# Designing a minibinder against an HK97 gp10 family phage protein

The target is an HK97 gp10 family phage protein from Streptomycetaceae, possibly a single domain of it.

Target sequence: MADTEFNARGVRIERFLRSVTRAGQVSIKDGRLQLLTSYGREIDSAPVQSVRASKPWFVDGDQAMATLNGTRYRLTLGQHDAAKPSSSGAASRFLDAVRSARDHVRKG

Starting binder sequence: QYYFFFREGDSPEMARRKFRRLARLAARAARRGMSEEKLAEAYEYMYEYRYAYYLRYGIPLPQ

All structures and binding outcomes here come from computational prediction rather than measurement.

## Step 1

Problem: The template, meaning the best binder so far, is initially the starting design. What does F5N/R7H/E41V do to it?

Solution: The variant is predicted to bind more weakly, so the template stays. In the template, Phe5 rests against target Arg74, Arg7 forms a salt bridge with target Glu14 near the like-charged Arg12, and Glu41 lies against target Trp57. The variant cannot be placed reliably, and no single substitution can be blamed.

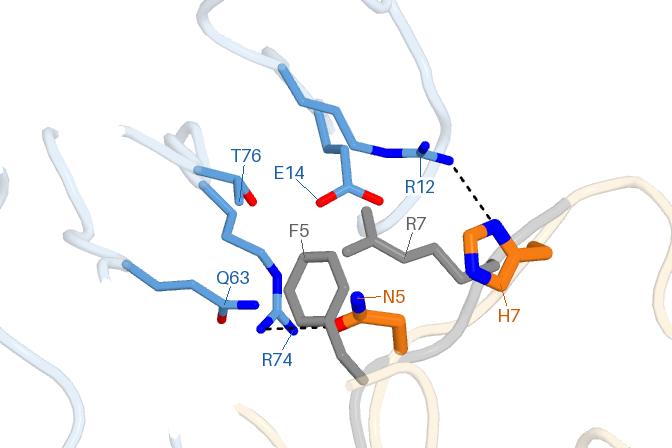
F5N and R7H near target Arg12, Glu14 and Arg74, with old side chains gray, new ones orange and target residues blue. Dashes in these pictures mark polar contacts in a single prediction; the text goes by what most predictions agree on, which may be fewer bonds.

## Step 2

Problem: How does Q1M/L22R/E41F fare?

Solution: Weaker binding is predicted, with no dependable placement. Gln1 only grazes target Asp60, but Leu22 in helix 1 leans on target Phe58. Arginine would bring a charge into that nonpolar contact, while Phe41 adds bulk beside target Trp57. Either could be costly.

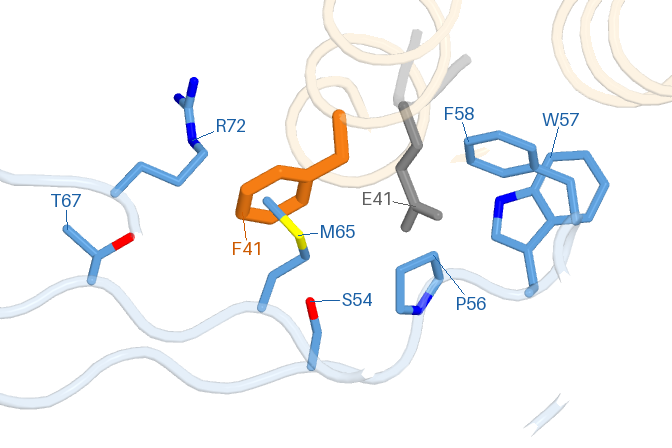
E41F with target Pro56, Trp57 and Phe58.

## Step 3

Problem: What follows from E8N/E41M/E44D?

Solution: This variant is also expected to bind more weakly, and its position is uncertain. The template's Glu8 touches target Arg18, and its Glu44 pairs with target Arg72. Removing one acid and shortening the other may suit these arginines poorly, though Met41 could also contribute.

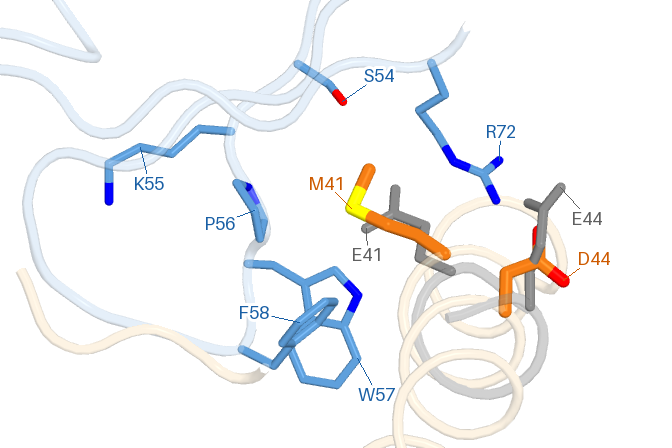
E41M and E44D with target Trp57, Phe58 and Arg72.

## Step 4

Problem: What is the effect of F6I/A42M?

Solution: The pair weakens predicted binding and leaves no trustworthy complex. Phe6, in the binder's opening loop, covers target Leu17, while Ala42 in helix 2 sits against target Trp57 and Phe58. Isoleucine gives up a ring, and methionine may crowd a space that suits alanine.

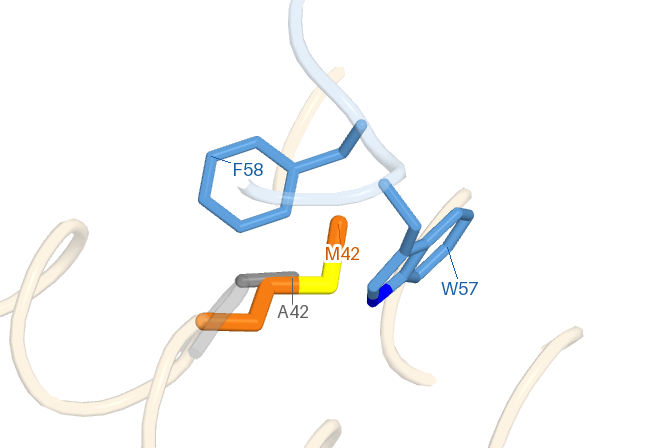
A42M with target Trp57 and Phe58.

## Step 5

Problem: Does A26V, in helix 1, change anything?

Solution: It is predicted to bind about as tightly as the template, which is kept. Ala26 scarcely reaches target Trp57, whereas the larger valine settles against it. Binder Phe5 also gains target Arg15 and Phe16, and binder Phe6 gains Phe16, yet the added contact brings no clear benefit.

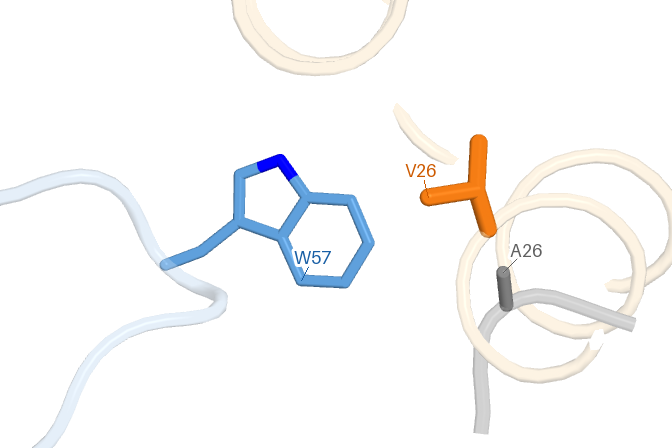
A26V with target Trp57.

## Step 6

Problem: How does the binder respond to F4I/L39R/E41D?

Solution: It is predicted to bind more weakly, without a well-defined placement. Phe4 loses the ring that meets target Phe58. Leu39, at the fringe of target Trp57, becomes charged, and Glu41 is shortened beside that same tryptophan. Their effects cannot be separated.

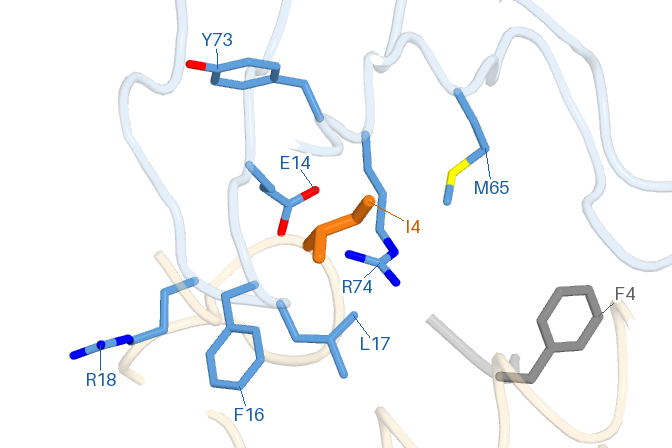
F4I, overlaid on the template's pose, with target Phe16, Leu17 and Arg74.

## Step 7

Problem: What happens with F6W?

Solution: Predicted binding is essentially unchanged, and Phe6 stays. Tryptophan keeps the contact with target Leu17 and extends to target Phe16. Binder Glu44 gains a salt bridge to target Arg52, but binder Leu25 leaves target Phe58 and binder Arg7 nears the like-charged target Arg74. These shifts may cancel out.

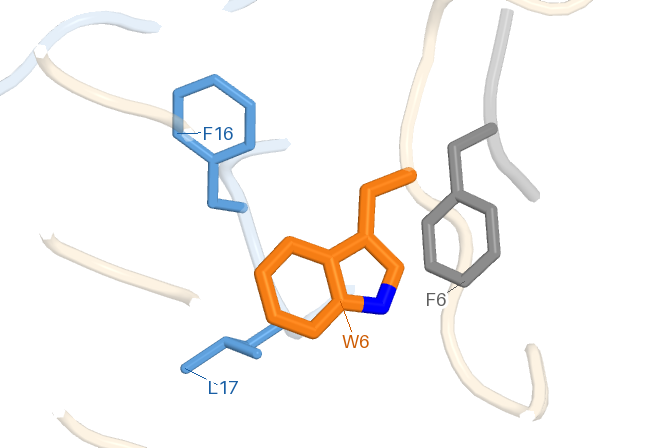
F6W with target Phe16 and Leu17.

## Step 8

Problem: What does E41Y do on its own?

Solution: The variant is predicted to bind more weakly and cannot be positioned with confidence. Glu41 lies along target Trp57, which might seem to invite an aromatic partner. The result suggests that a bulky, rigid ring fits here less well than a slender polar chain.

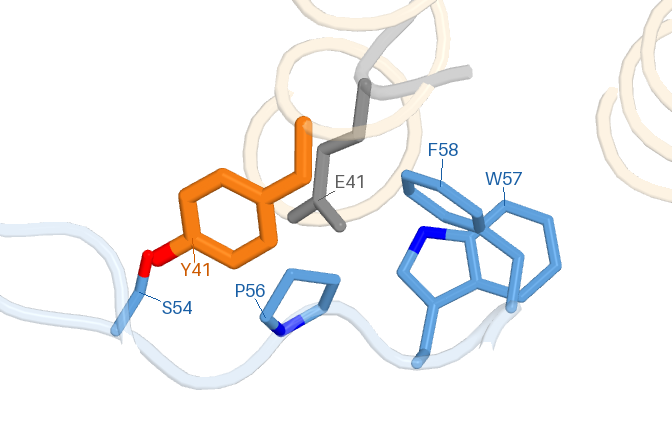
E41Y with target Pro56, Trp57 and Phe58.

## Step 9

Problem: How does A42M/Y45E compare with the template?

Solution: Binding is expected to be weaker, and no reliable complex emerges. Tyr45 in helix 2 spans target Leu17, Phe58 and Arg74. Glutamate might complement the arginine but cannot replace the ring's broad nonpolar surface. Met42 may again crowd target Trp57 and Phe58.

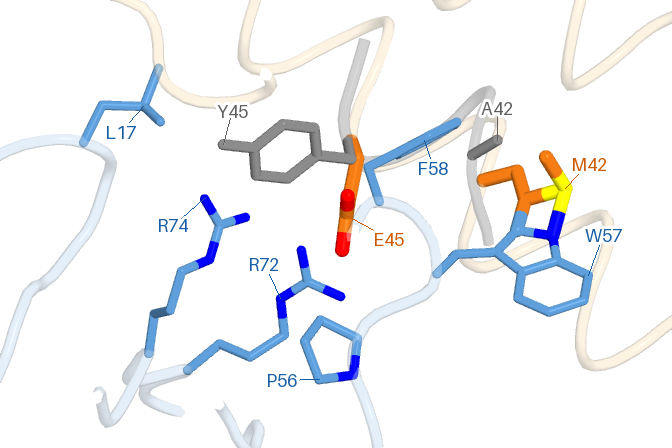
Y45E and A42M with target Leu17, Trp57, Phe58 and Arg74.

## Step 10

Problem: What comes of L25A, in helix 1?

Solution: This single substitution gives weaker predicted binding and an uncertain placement. Leu25 touches both Trp57 and Phe58 in a target loop. Alanine is probably too short to cover those rings, and it may also loosen the binder's own packing.

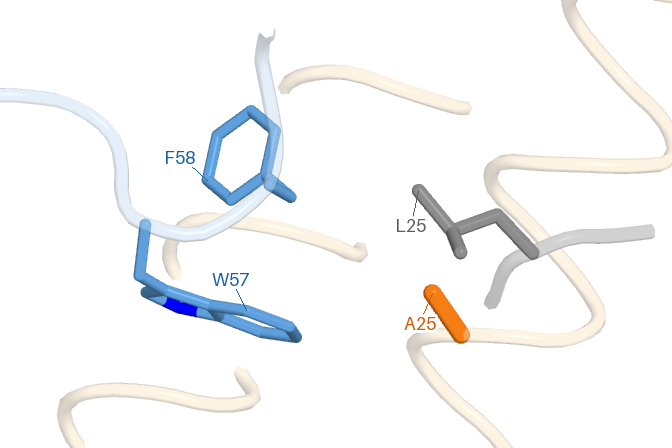
L25A with target Trp57 and Phe58.

## Step 11

Problem: What is the result of F5N/E48D?

Solution: The variant is predicted to bind more tightly and becomes the template. Where Phe5 simply rested on target Arg74, asparagine accepts a hydrogen bond from it. Glu48 paired with target Arg72 and Arg74; the shorter aspartate keeps the Arg72 bridge and tucks against target Phe16 and Leu17.

Elsewhere, binder Leu55 gains target Arg18, Leu25 loses target Phe58, and Glu44 loses its bridge to target Arg72. A closer fit may explain the gain, but the credit belongs to the pair, and F5N also appeared in the weaker variant of step 1.

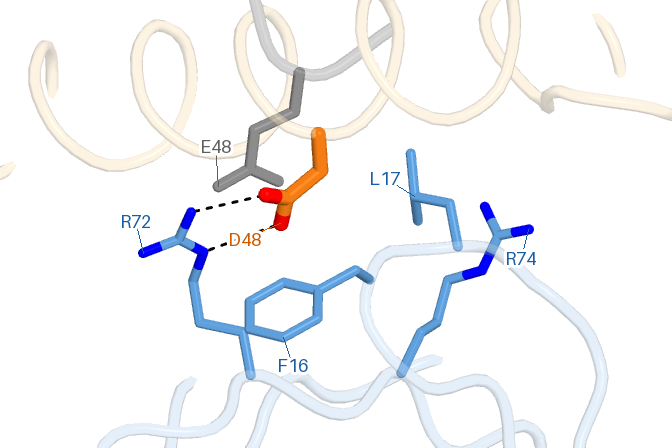
E48D with target Phe16, Leu17, Arg72 and Arg74.

## Step 12

Problem: What does Y2R/E41Q/R56L do to this template?

Solution: Tighter binding is predicted, and all three substitutions are carried forward. Glu41, which in this template touches target Trp57 and hydrogen-bonds to its backbone, gives way to a glutamine lying against target Pro56. The amide keeps the length and polarity without the charge, which may suit this largely nonpolar loop.

Tyr2 had no lasting contact here, Arg2 only brushes target Asp60, and binder position 56 stays clear of the target. Binder Glu8 gains a hydrogen bond to the backbone of target Ser19. Which substitution matters most is unresolved.

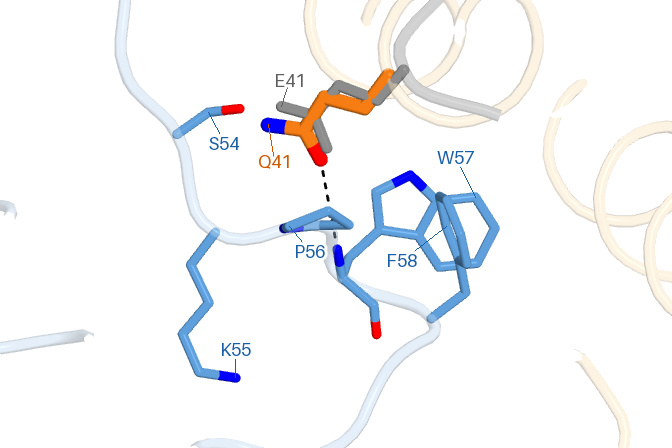
E41Q with target Pro56, Trp57 and Phe58.

## Step 13

Problem: Where does L22A/D48K lead?

Solution: The variant is predicted to bind far more weakly, with no credible placement. Lysine puts a positive charge where Asp48 paired with target Arg72, while alanine trims away the side chain that met target Phe58. Repulsion and lost packing are both plausible causes.

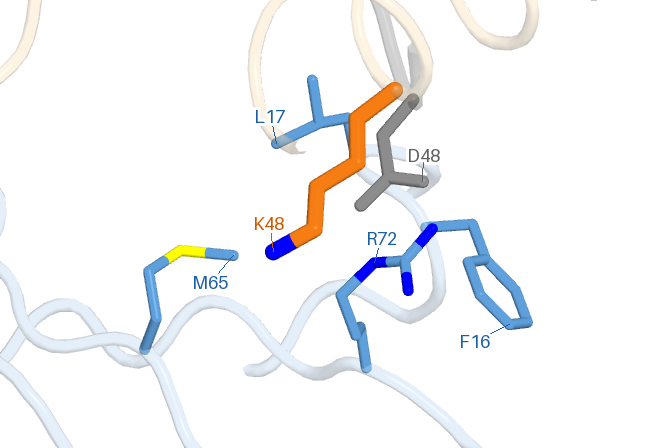
D48K, overlaid on the template's pose, with target Phe16, Leu17 and Arg72.

## Step 14

Problem: How does N5F/D48Q/A52Y perform?

Solution: Much weaker binding is expected, and the complex is poorly defined. Phenylalanine cannot make Asn5's hydrogen bond to target Arg74, and glutamine cannot make Asp48's salt bridge to target Arg72. Tyrosine may also be too large where binder Ala52 skims target Phe16, Leu17 and Arg18.

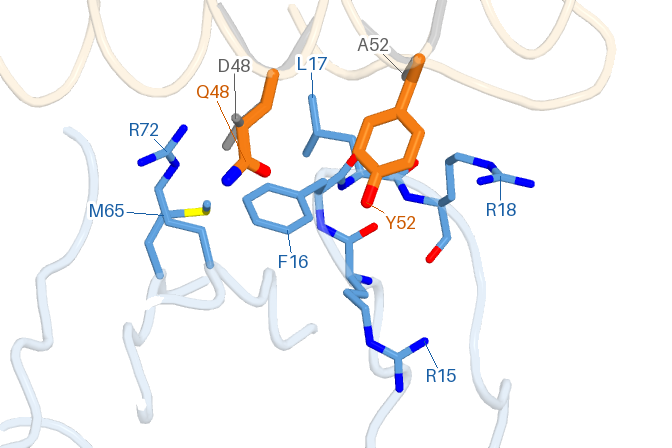
D48Q and A52Y, overlaid on the template's pose, with target Phe16, Leu17, Arg18 and Arg72.

## Step 15

Problem: What difference does M34I/K38M make?

Solution: Predicted binding stays about level, so neither is adopted. Both binder positions, in the connecting loop and helix 2, still touch target Trp57. Position 38 also keeps its hydrogen bond to that residue, which comes from the binder's backbone and so needs no particular side chain.

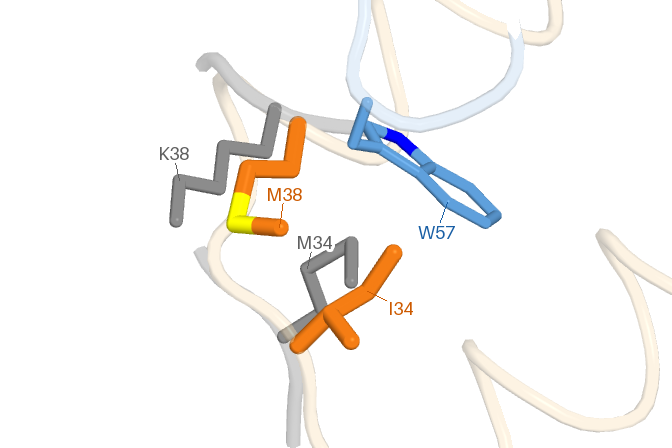
K38M and M34I with target Trp57.

## Step 16

Problem: How does E44L/Y49A, in helix 2, turn out?

Solution: It is predicted to bind more weakly than the template. Leu44 still touches target Arg72 but loses Glu44's salt bridge to target Arg52. Ala49 hardly reaches target Leu17, which Tyr49 covered. Binder Tyr45 and Asp48 also lose Leu17, with Tyr45 shifting toward target Met65 and Arg74. The lost charge pair and the uncovered leucine may both count.

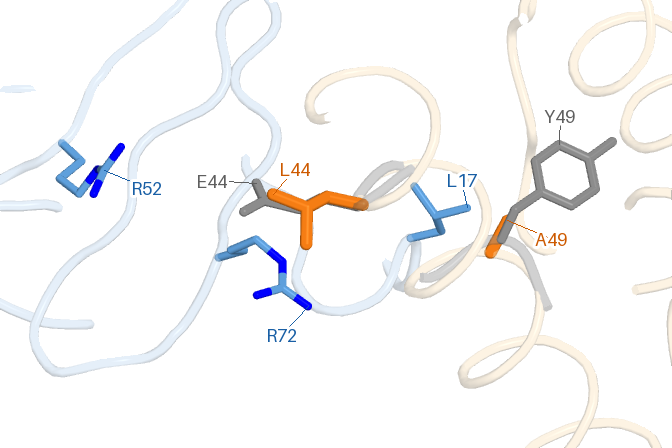
E44L and Y49A with target Leu17, Arg52 and Arg72.

## Step 17

Problem: What is the consequence of F6L?

Solution: The variant is expected to bind more weakly. Phe6 lies on target Leu17 and hydrogen-bonds through its backbone to target Arg74, whereas leucine holds no lasting contact. Binder Glu8 also loses its bond to target Ser19. Since tryptophan was tolerated, an aromatic ring probably helps seat this loop.

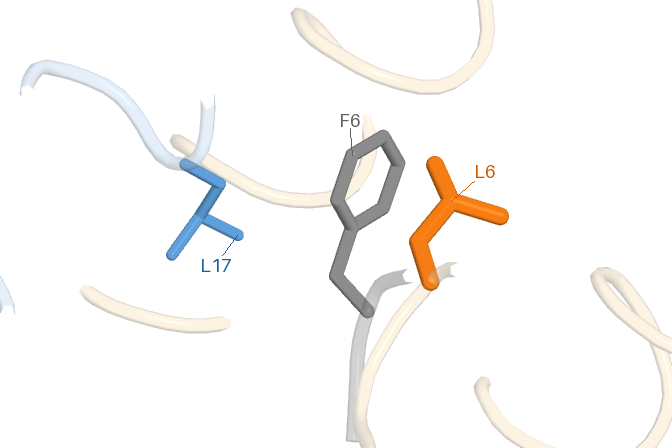
F6L with target Leu17.

## Step 18

Problem: What does L22F do in helix 1?

Solution: It is predicted to bind more tightly and becomes the template. Like leucine, phenylalanine meets target Phe58, but its broader ring probably fits that aromatic partner better. Binder Glu8 trades its bond to target Ser19 for a salt bridge with target Arg18, while binder Phe6 and Tyr45 lose hydrogen bonds to target Arg74.

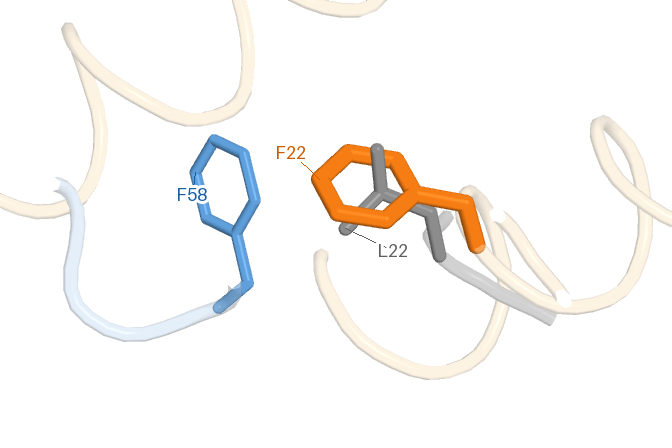
L22F with target Phe58.

## The final design

The best design carries Y2R/F5N/L22F/E41Q/E48D/R56L. It is predicted to bind far more tightly than the starting binder, with a confidently modelled interface.

Final binder sequence: QRYFNFREGDSPEMARRKFRRFARLAARAARRGMSEEKLAQAYEYMYDYRYAYYLLYGIPLPQ

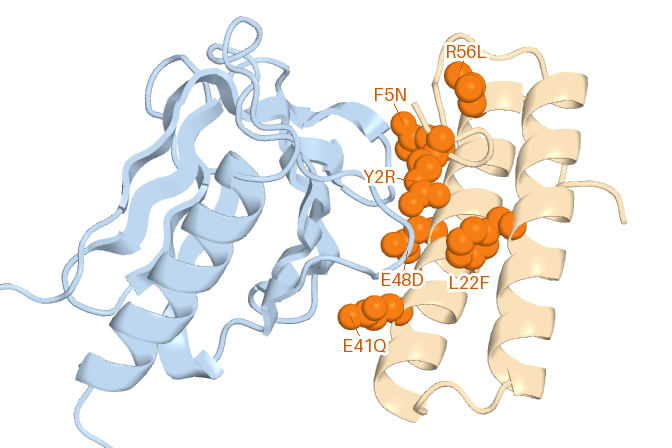
The final complex, with the target pale blue, the binder pale orange and side chains that differ from the start as orange spheres.

## What this target wants from a binder

The predictions favor nonpolar cover for two loop patches on the target. At Trp57 and Phe58, this comes from binder Phe4, Phe22, Leu25, Ala29, Met34, Ala42 and Tyr45, helped by Lys38 and Gln41. Single substitutions favor phenylalanine over leucine at 22 and leucine over alanine at 25. At target Phe16 and Leu17, cover comes mainly from binder Phe6, Tyr45, Tyr49 and Tyr51, with an aromatic ring preferred at 6.

The target's arginines appear to want acidic or polar partners. Binder Glu8 pairs with Arg18, Glu44 with Arg52 and Asp48 with Arg72, while Asn5 hydrogen-bonds to Arg74.

The predictions argue against tyrosine at binder position 41 and against shrinking positions 6 or 25. Less certainly, because these substitutions came in groups, they disfavor bulk at 42 or 52, arginine or alanine at 22, losing the rings at 4, 45 or 49, and removing the acids at 8, 44 or 48.